Target, a DUF4332 domain-containing protein: MTGKTTIQEVLLFPQMKPENVQKKDSAERYTEIGVPTEWVEPLQKLGYDMVDKLKGLNPNKLHQDLCGYNKKNKLGLANPTKEMVEQWCLDPWD

Starting antibody Fv: VH: EVQLVESGGGLVKPGGSLKLSCTASGFTVEEIALSWVRQTPEKRLEWVAFINIFGGRTYYPDTVKGRFTISRDNAENTLYLQMSSLKSEDTAIYYCARLRSVEEGYWGLGTTLTVSS VL: DIQMTQSPSSLSASLGGRVTITCKASQDIRDNLAWYQHKPGKGPRLLIHYTDELQPGIPSRFSGSGSGRDYSFSISNLEPEDVATYYCLQYYSGFSFGAGTKLELK

Modelled complex:
């Protein structure tokens, strides 16, 4: 029983049933801009299911949210640096 | 101690080509995203190229797109700017730089390109 | 390309005083705005990113504010070391600098 996967997961992900099509970018779209593979799913779970949603985010706030997600969900990942997260917020330029 | 040293500037005729180099010390170029920025004779700062942490994505303003290519060589800890089809308006001091960083930005002292007939 | 209109182009102010510099973007840049200090013979120094977040080690007499297209930068309690040229930089789409503001002391 890892990651507190019971009632809290249901509360964290309420019935998010967008439209008739669930759309998210492939992992390759994220790794192309320097997101480590293991961080793709956490980003998508935090609501950044399209790489374009990273554009223009406050990188300090996003970094804090990722580090908090890692700890709260006991993922055991190496936290990204603030500089990496800053880059992710810049790279999805159109 | 972080240091960026640009080199390769010179005098080039219109239509010519030149490759600039920027050697880093005190950090590795693959750890951060880097840019080339130029200062025109009118003292304006213009961004001209950006390369991401992994080097897989590069970005350019319309003014140089198709003419300039940013790249890096991780083994040499060096950033490059390959310039072609040079125009007189490309005359500037060229800096390599980290433009936005949660740590202090990194800028070199620059290398001068003059494009003149 | 996003254009940044920075004003004024130059300022003269007294020690201990306060100055304000503005930048207007040609479109909404969603707070993706930085302020740089540039002194001759040195590389530009990042003071503020994301509109109002001071870099580590930057004194609190530097401040930023704004939203949308309109942004401001202020220095209070001016000191001699504040003599410099100041630039805004947008980084929402590409990078664009303002034309700069040269600050001098009276």
């Amino acid at each position: 029983m890892t990651g507190k996967t019971t009632i809290q997961e249901v509360l964290l992900f309420p019935q998010m049933k967008p439209e008739n099509v669930q759309k998210k970018d492939s992992a390759e779209r994220y790794t192309e801009i320097g997101v480590p593979t293991e961080w793709v799913e956490p980003l998508q779970k935090l609501g950044y299911d399209m790489v374009d949603k990273l554009k223009g985010l406050n990188p300090n706030k996003l970094h804090q949210d990722l580090c908090g997600y890692n700890k709260k969900n006991k993922l055991g990942l190496a936290n990204p640096t603030k500089e990496m997260v800053e880059q992710w917020c810049l790279d999805p330029w159109d | 101690e972080v240091q960026l040293v640009e080199s390769g500037g010179g005098l080039v005729k219109p239509g010519g080509s030149l490759k600039l180099s920027c050697t880093a010390s005190g950090f590795t170029v693959e750890e951060i995203a880097l840019s080339w920025v130029r200062q025109t004779p009118e003292k304006r700062l213009e961004w001209v190229a950006f390369i991401n942490i992994f080097g897989g994505r590069t970005y350019y303003p319309d003014t140089v797109k198709g003419r300039f290519t940013i790249s890096r060589d991780n083994a040499e800890n060096t950033l490059y700017l390959q310039m072609s089809s040079l125009k007189s308006e490309d005359t500037a001091i060229y800096y390599c730089a980290r433009l936005r960083s949660v740590e202090e930005g990194y800028w070199g002292l620059g290398t001068t390109l003059t494009v003149s007939s | 390309d996003i254009q940044m209109t920075q004003s004024p182009s130059s300022l003269s102010a007294s020690l201990g005083g306060r100055v304000t510099i503005t930048c207007k973007a040609s479109q909404d840049i969603r707070d993706n705005l930085a302020w740089y200090q540039h002194k001759p013979g040195k590389g530009p120094r990042l003071l503020i990113h994301y509109t109002d977040e001071l870099q580590p080690g930057i004194p609190s007499r530097f401040s930023g504010s704004g939203s949308g297209r309109d942004y401001s930068f202020s220095i209070s309690n001016l000191e001699p070391e504040d003599v410099a040229t100041y630039y805004c930089l947008q980084y929402y789409s590409g990078f664009s600098f303002g034309a700069g503001t040269k600050l001098e002391l009276k």

The site spans target residues Thr31 to Gly34, Lys55 to Asn60, a helix bearing Lys82, Glu83, Met84, Glu86 and Gln87, and loop residues Leu90 and Trp93. Antibody residues carry VH or VL, unprefixed residues are the target's, and each chain is numbered sequentially. Every structure and binding outcome here is computed rather than measured. Each design modifies the reference, meaning the best design so far.

What do VH Ala33→Asn and VH Gly55→Arg do? The alanine rests against Gln87, while the glycine has no stable contact.

Prediction: The pair is expected to enhance affinity greatly and is carried forward. VH Asn33 hydrogen-bonds to both the side chain and backbone of Glu83, and VH Ile32 and VH Ile53 also meet that glutamate. VH Arg55 only grazes Glu32. The polar network is the likelier cause, though neither substitution is tested alone.

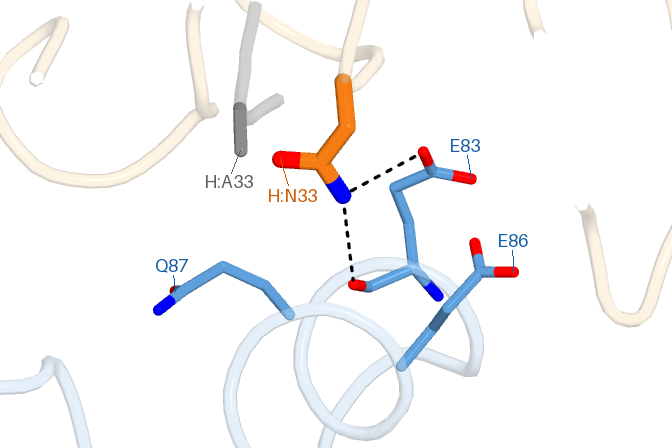
VH Ala33→Asn beside Glu83, Glu86 and Gln87, with the old side chain gray, the new orange and target residues blue. In every panel, a dashed line is a polar contact in that particular model; a bond that most other predictions lack is treated as absent in the text.

What about VH Val29→Ile with VL Tyr91→Leu? Neither old residue holds a steady contact in the current reference.

Prediction: This design is predicted to bind better and becomes the reference. VH Ile29 stays off the target and VL Leu91 just brushes Leu90, so the contacts do not explain the gain.

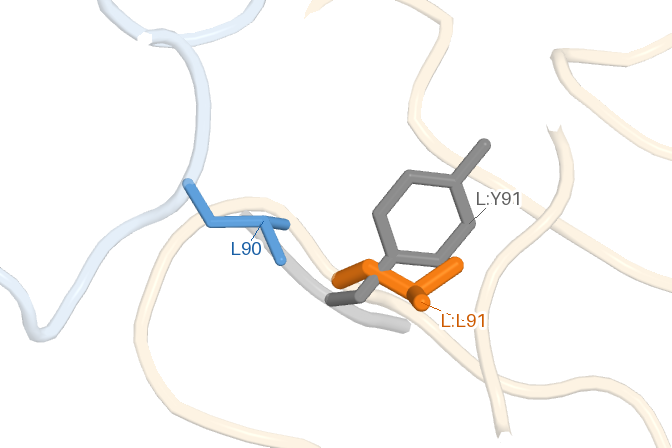
VL Tyr91→Leu near Leu90.

How does VH Arg100→Pro fare with the reversal VL Leu91→Tyr? The arginine lies against Glu86 and Leu90, and the leucine grazes Leu90.

Prediction: Computed binding is about the same, and the reference stays. Both new residues make only glancing contact. The arginine's packing and the leucine may both be dispensable, unless opposing effects cancel.

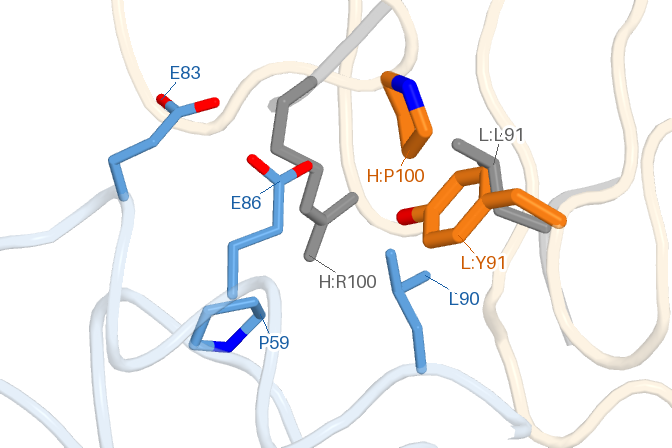
VH Arg100→Pro and VL Leu91→Tyr with Pro59, Glu83, Glu86 and Leu90.

What follows from VH Ile32→Val and VH Asn52→Thr? The old residues touch Glu83 and Gln87, respectively.

Prediction: The calculation has no clear preference. Both replacements keep those contacts. VH Asn33 loses some bonding to Glu83, perhaps offset by new backbone hydrogen bonds to Glu86 and Gln87.

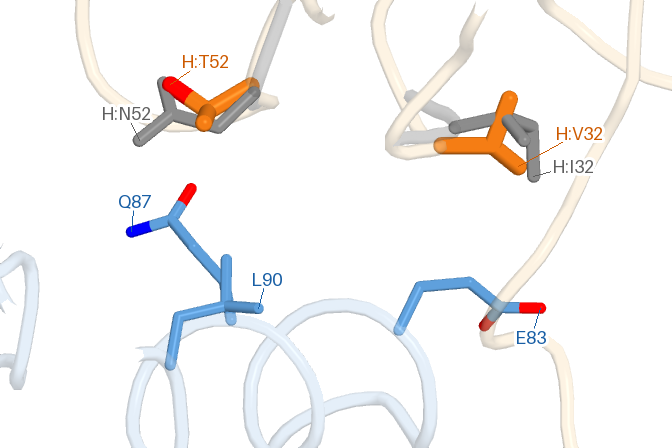
VH Asn52→Thr and VH Ile32→Val with Glu83, Gln87 and Leu90.

And if VH Asn52→Thr comes with VH Glu31→Ser? The asparagine meets Gln87, and the glutamate skims Glu83.

Prediction: Expected affinity hardly moves. Both contacts persist, and the backbones of VH Ile53 and VH Phe54 now bond to Gln87. Threonine seems an adequate small, polar stand-in for asparagine.

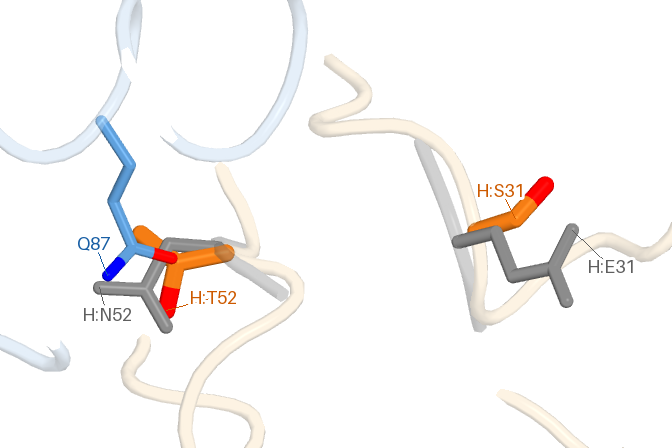
VH Asn52→Thr and VH Glu31→Ser, shown with Gln87.

What happens with VH Asn33→Thr and VL Ser93→Asp? The asparagine bonds to Glu83, and the serine lightly touches Lys55.

Prediction: The design is strongly disfavored by the calculation, which finds no reliable binding arrangement. Threonine may be unable to reproduce the amide's hydrogen bonds, but the added acid could also contribute.

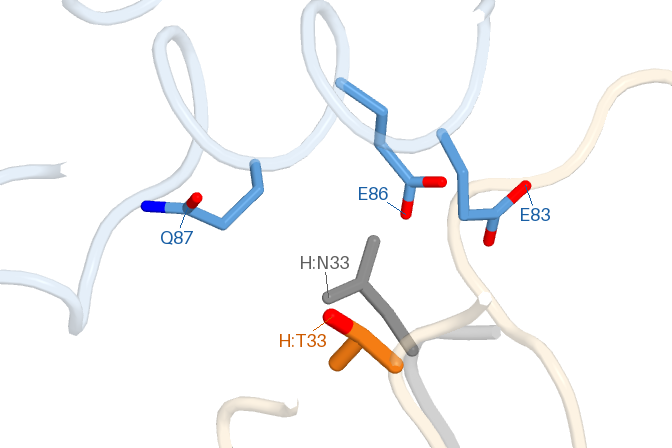
VH Asn33→Thr laid onto the reference pose, near Glu83, Glu86 and Gln87.

How do VL Arg30→Glu and VL Ser93→Asn compare? Both old residues brush Lys55, and the arginine also reaches Gly56.

Prediction: Binding is predicted to be far worse, with no trustworthy model of the complex. The charge reversal is a possible cause, although such faint original contacts explain little.

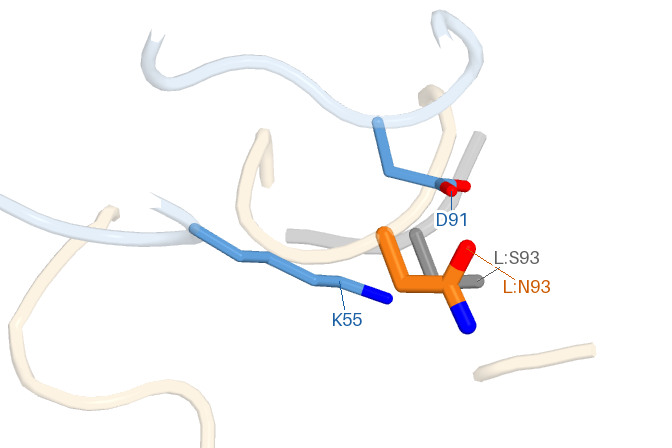
VL Ser93→Asn overlaid on the reference pose, with Lys55 and Asp91.

What comes of VH Ile53→Lys with VL Arg30→Tyr? The isoleucine nestles against Glu83, Met84 and Gln87, while the arginine skims Lys55 and Gly56.

Prediction: The pair is expected to reduce affinity sharply, and the antibody's placement becomes uncertain. Lysine may put a charge where the helix suits a nonpolar group, though losing the arginine could matter too.

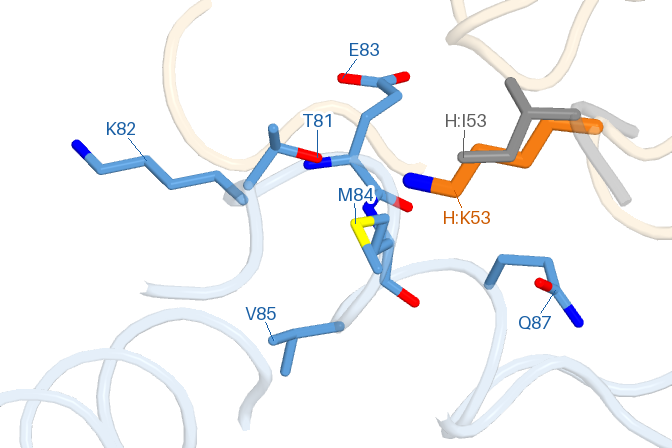
VH Ile53→Lys placed on the reference pose, near Glu83, Met84 and Gln87.

What if VL Arg30→Ile accompanies VL Glu53→Ala? The arginine grazes Lys55 and Gly56, and the glutamate hydrogen-bonds to Asn58 and Asn60.

Prediction: This design is predicted to bind far worse. The isoleucine just reaches Gly56, the alanine loses contact, and the antibody shifts, breaking hydrogen bonds from VL His49 and VL Tyr50. The glutamate plausibly anchors this polar patch, but its effect is not isolated.

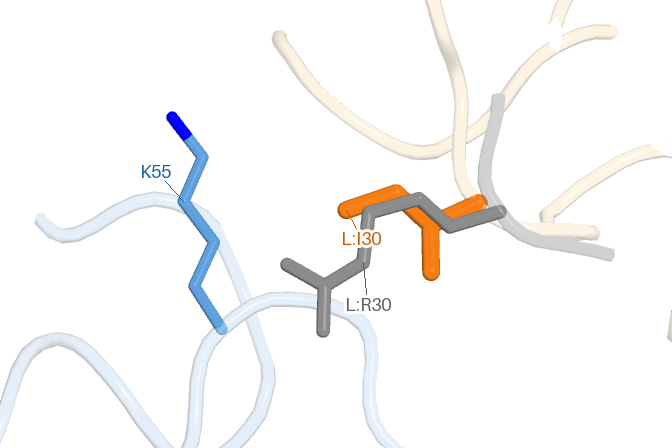
VL Arg30→Ile beside Lys55.

What is the effect of VH Ile32→Tyr and VL Tyr92→Glu? The isoleucine touches Glu83, and the tyrosine covers Lys55 and Gly56.

Prediction: The calculation heavily disfavors the pair and yields no dependable pose. Crowding near Glu83 or lost aromatic packing could be responsible.

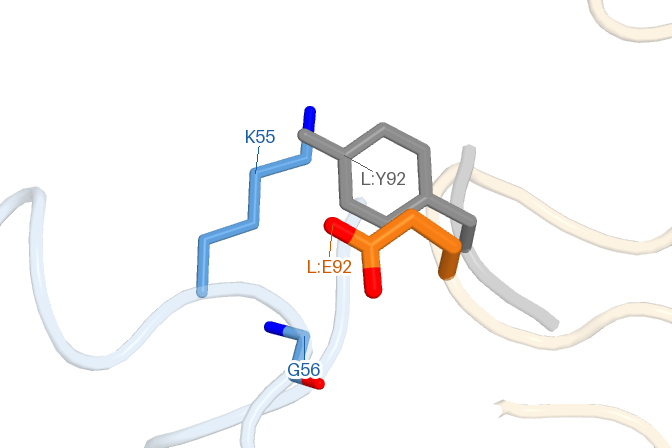
VL Tyr92→Glu superimposed on the reference pose, with Lys55 and Gly56.

How does VH Asn33→Phe do with VH Asn52→Ser? The first asparagine bonds to Glu83, and the second rests on Gln87.

Prediction: The design is predicted to bind worse. The ring lies against Glu86, the serine scarcely reaches Gln87, and VH Ile53 leaves Met84. Losing the hydrogen bonds to Glu83 is the likely cost.

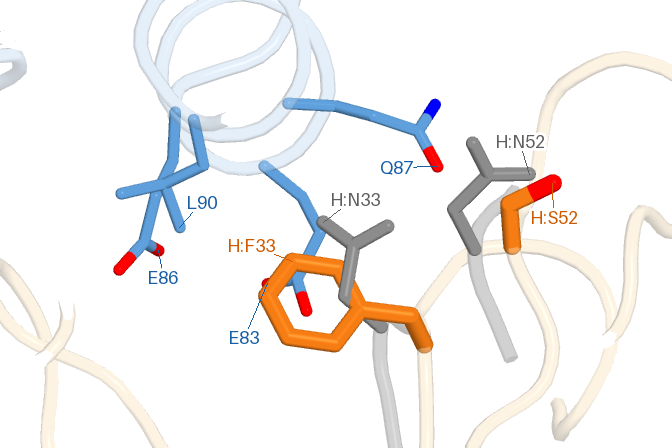
VH Asn33→Phe and VH Asn52→Ser with Glu83, Glu86, Gln87 and Leu90.

And VH Asn33→Phe with VH Glu103→Gln? The old residues engage Glu83 and Lys82, respectively.

Prediction: This pair is also expected to reduce affinity. The phenylalanine meets Glu86 and Leu90, while the glutamine has no lasting contact. The recurring loss suggests that aromatic packing cannot replace the asparagine's hydrogen bonds.

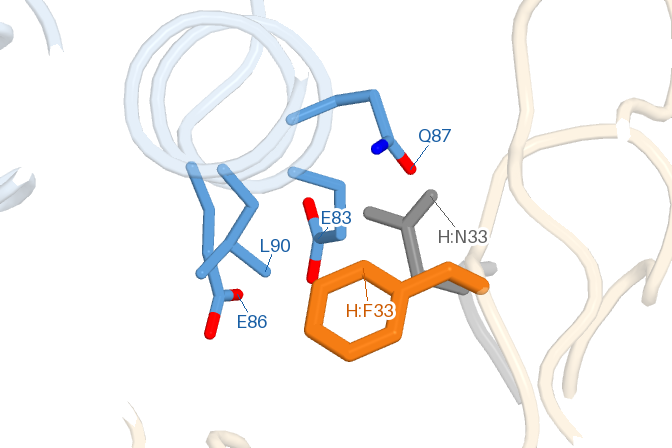
VH Asn33→Phe among Glu83, Glu86, Gln87 and Leu90.

What do VH Arg100→Lys and VH Val102→Glu bring? The arginine contacts Glu86 and Leu90, and the valine sits among Pro59, Asn60, Lys82 and Glu86.

Prediction: Modelled binding is essentially unchanged. The lysine still touches Glu86, and VH Glu102 forms a salt bridge with Lys82, which may compensate for the valine's lost packing.

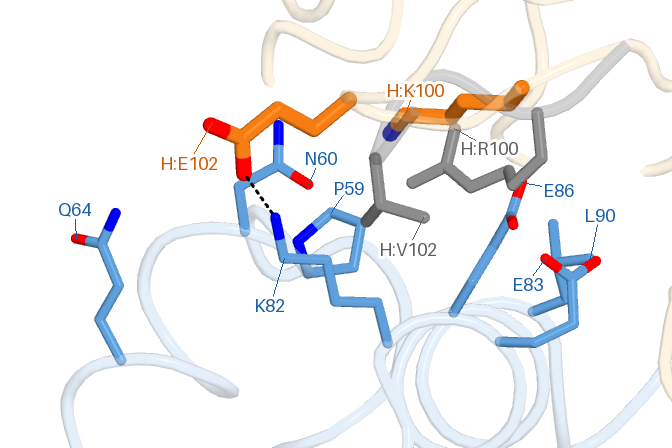
VH Arg100→Lys and VH Val102→Glu with Pro59, Asn60, Lys82, Glu86 and Leu90.

What about VH Phe54→Ser with VL Thr51→Arg? The ring lies across Glu32, Ile33 and Gly34, while the threonine has no steady partner.

Prediction: The design is disfavored by the calculation. VH Ser54 gives up that surface and bonds to Gln87 through its backbone, while the arginine stays out of contact. The missing ring probably outweighs the added hydrogen bonding.

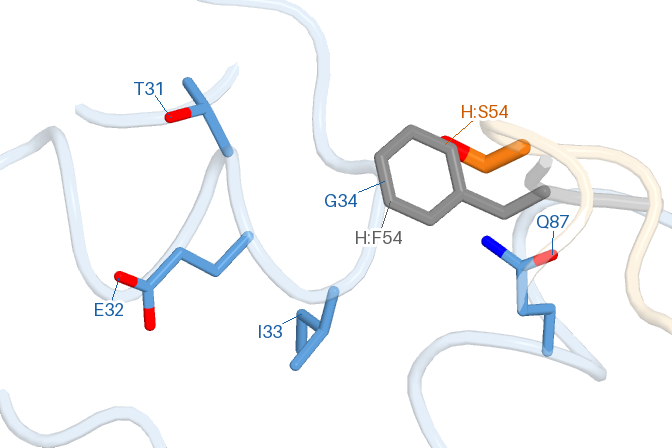
VH Phe54→Ser near Glu32, Ile33, Gly34 and Gln87.

How do VL Arg30→Lys and VL Asp52→Glu fare? The arginine brushes Lys55 and Gly56, and the aspartate makes no stable contact.

Prediction: Expected affinity stays level. The lysine grazes Gly56 and the glutamate remains off the target. Every design that removes the positive charge at VL position 30 fares far worse, so that charge may matter, but each has another substitution and the contacts offer no explanation.

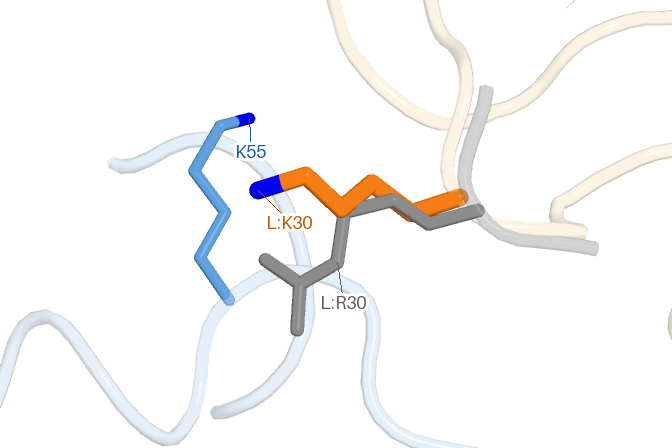
VL Arg30→Lys beside Lys55.

What results from VH Phe54→Tyr and VL Gly94→Val? The phenylalanine covers Glu32 to Gly34, and the glycine has no regular contact.

Prediction: Binding is predicted to be worse. The tyrosine keeps the packing and adds a hydrogen bond to the Thr31 backbone, and the valine brushes Asp91. These contacts do not account for the loss. Valine may strain its loop, or the hydroxyl may be costly to bury.

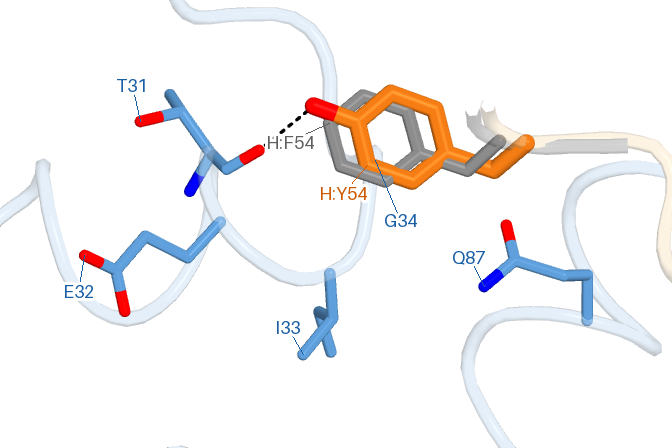
VH Phe54→Tyr with Thr31, Glu32, Ile33 and Gly34.

What happens with VH Ile53→Val and VL Tyr50→Arg? The isoleucine touches Glu83, Met84 and Gln87, while the tyrosine lies along Leu57 and Asn58 and bonds to the Gly56 backbone.

Prediction: The pair is expected to reduce affinity greatly. The valine misses Met84, the arginine misses Leu57, and VL His49 and VL Glu53 lose their bonds to Asn60. Thinner packing at either position could underlie the drop.

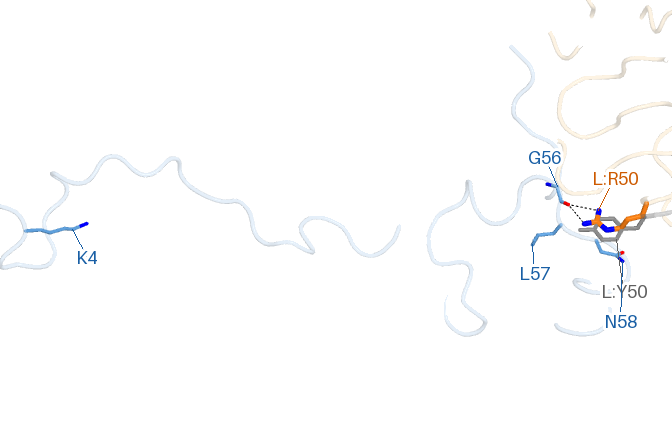
VL Tyr50→Arg near Gly56, Leu57 and Asn58.

The best design overall combines VH Val29→Ile, VH Ala33→Asn, VH Gly55→Arg and VL Tyr91→Leu. It is predicted to bind far better than the start, with a confidently modelled interface.

Its sequence: VH: EVQLVESGGGLVKPGGSLKLSCTASGFTIEEINLSWVRQTPEKRLEWVAFINIFRGRTYYPDTVKGRFTISRDNAENTLYLQMSSLKSEDTAIYYCARLRSVEEGYWGLGTTLTVSS VL: DIQMTQSPSSLSASLGGRVTITCKASQDIRDNLAWYQHKPGKGPRLLIHYTDELQPGIPSRFSGSGSGRDYSFSISNLEPEDVATYYCLQLYSGFSFGAGTKLELK

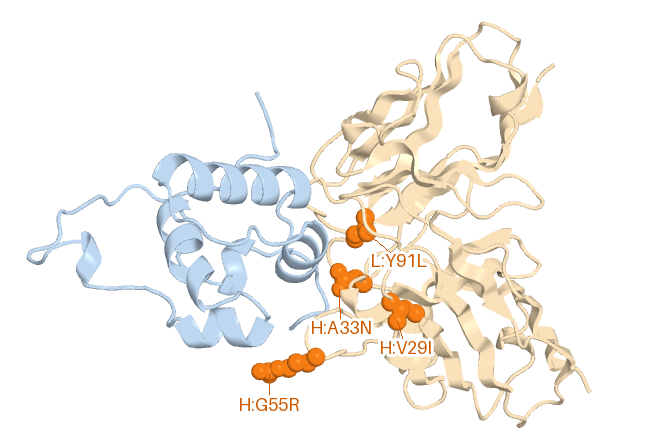
The final complex, with the target pale blue, the antibody pale orange and side chains that differ from the start as orange spheres.

What does this target want from a binder?

The predictions favor a polar grip on Glu83, with hydrogen bonds from VH Asn33 and a salt bridge from VH Arg98. Beside it they favor nonpolar packing, with VH Ile53 against Met84 and VH Phe54 across Glu32 to Gly34. The stretch from Lys55 to Asn60 suits aromatic rings at VL Tyr50 and VL Tyr92 and hydrogen-bonding partners at VL Asn32, VL His49 and VL Glu53, possibly helped by a positive charge at VL position 30. VH positions 52, 100 and 102 appear more tolerant.

Because substitutions come in pairs, these roles are inferences. With that caution, the predictions argue against replacing VH Asn33 with threonine or phenylalanine, putting a charge at VH position 53, shrinking VH Phe54, or stripping VL of its contacting tyrosines and its hydrogen bonds to Asn58 and Asn60.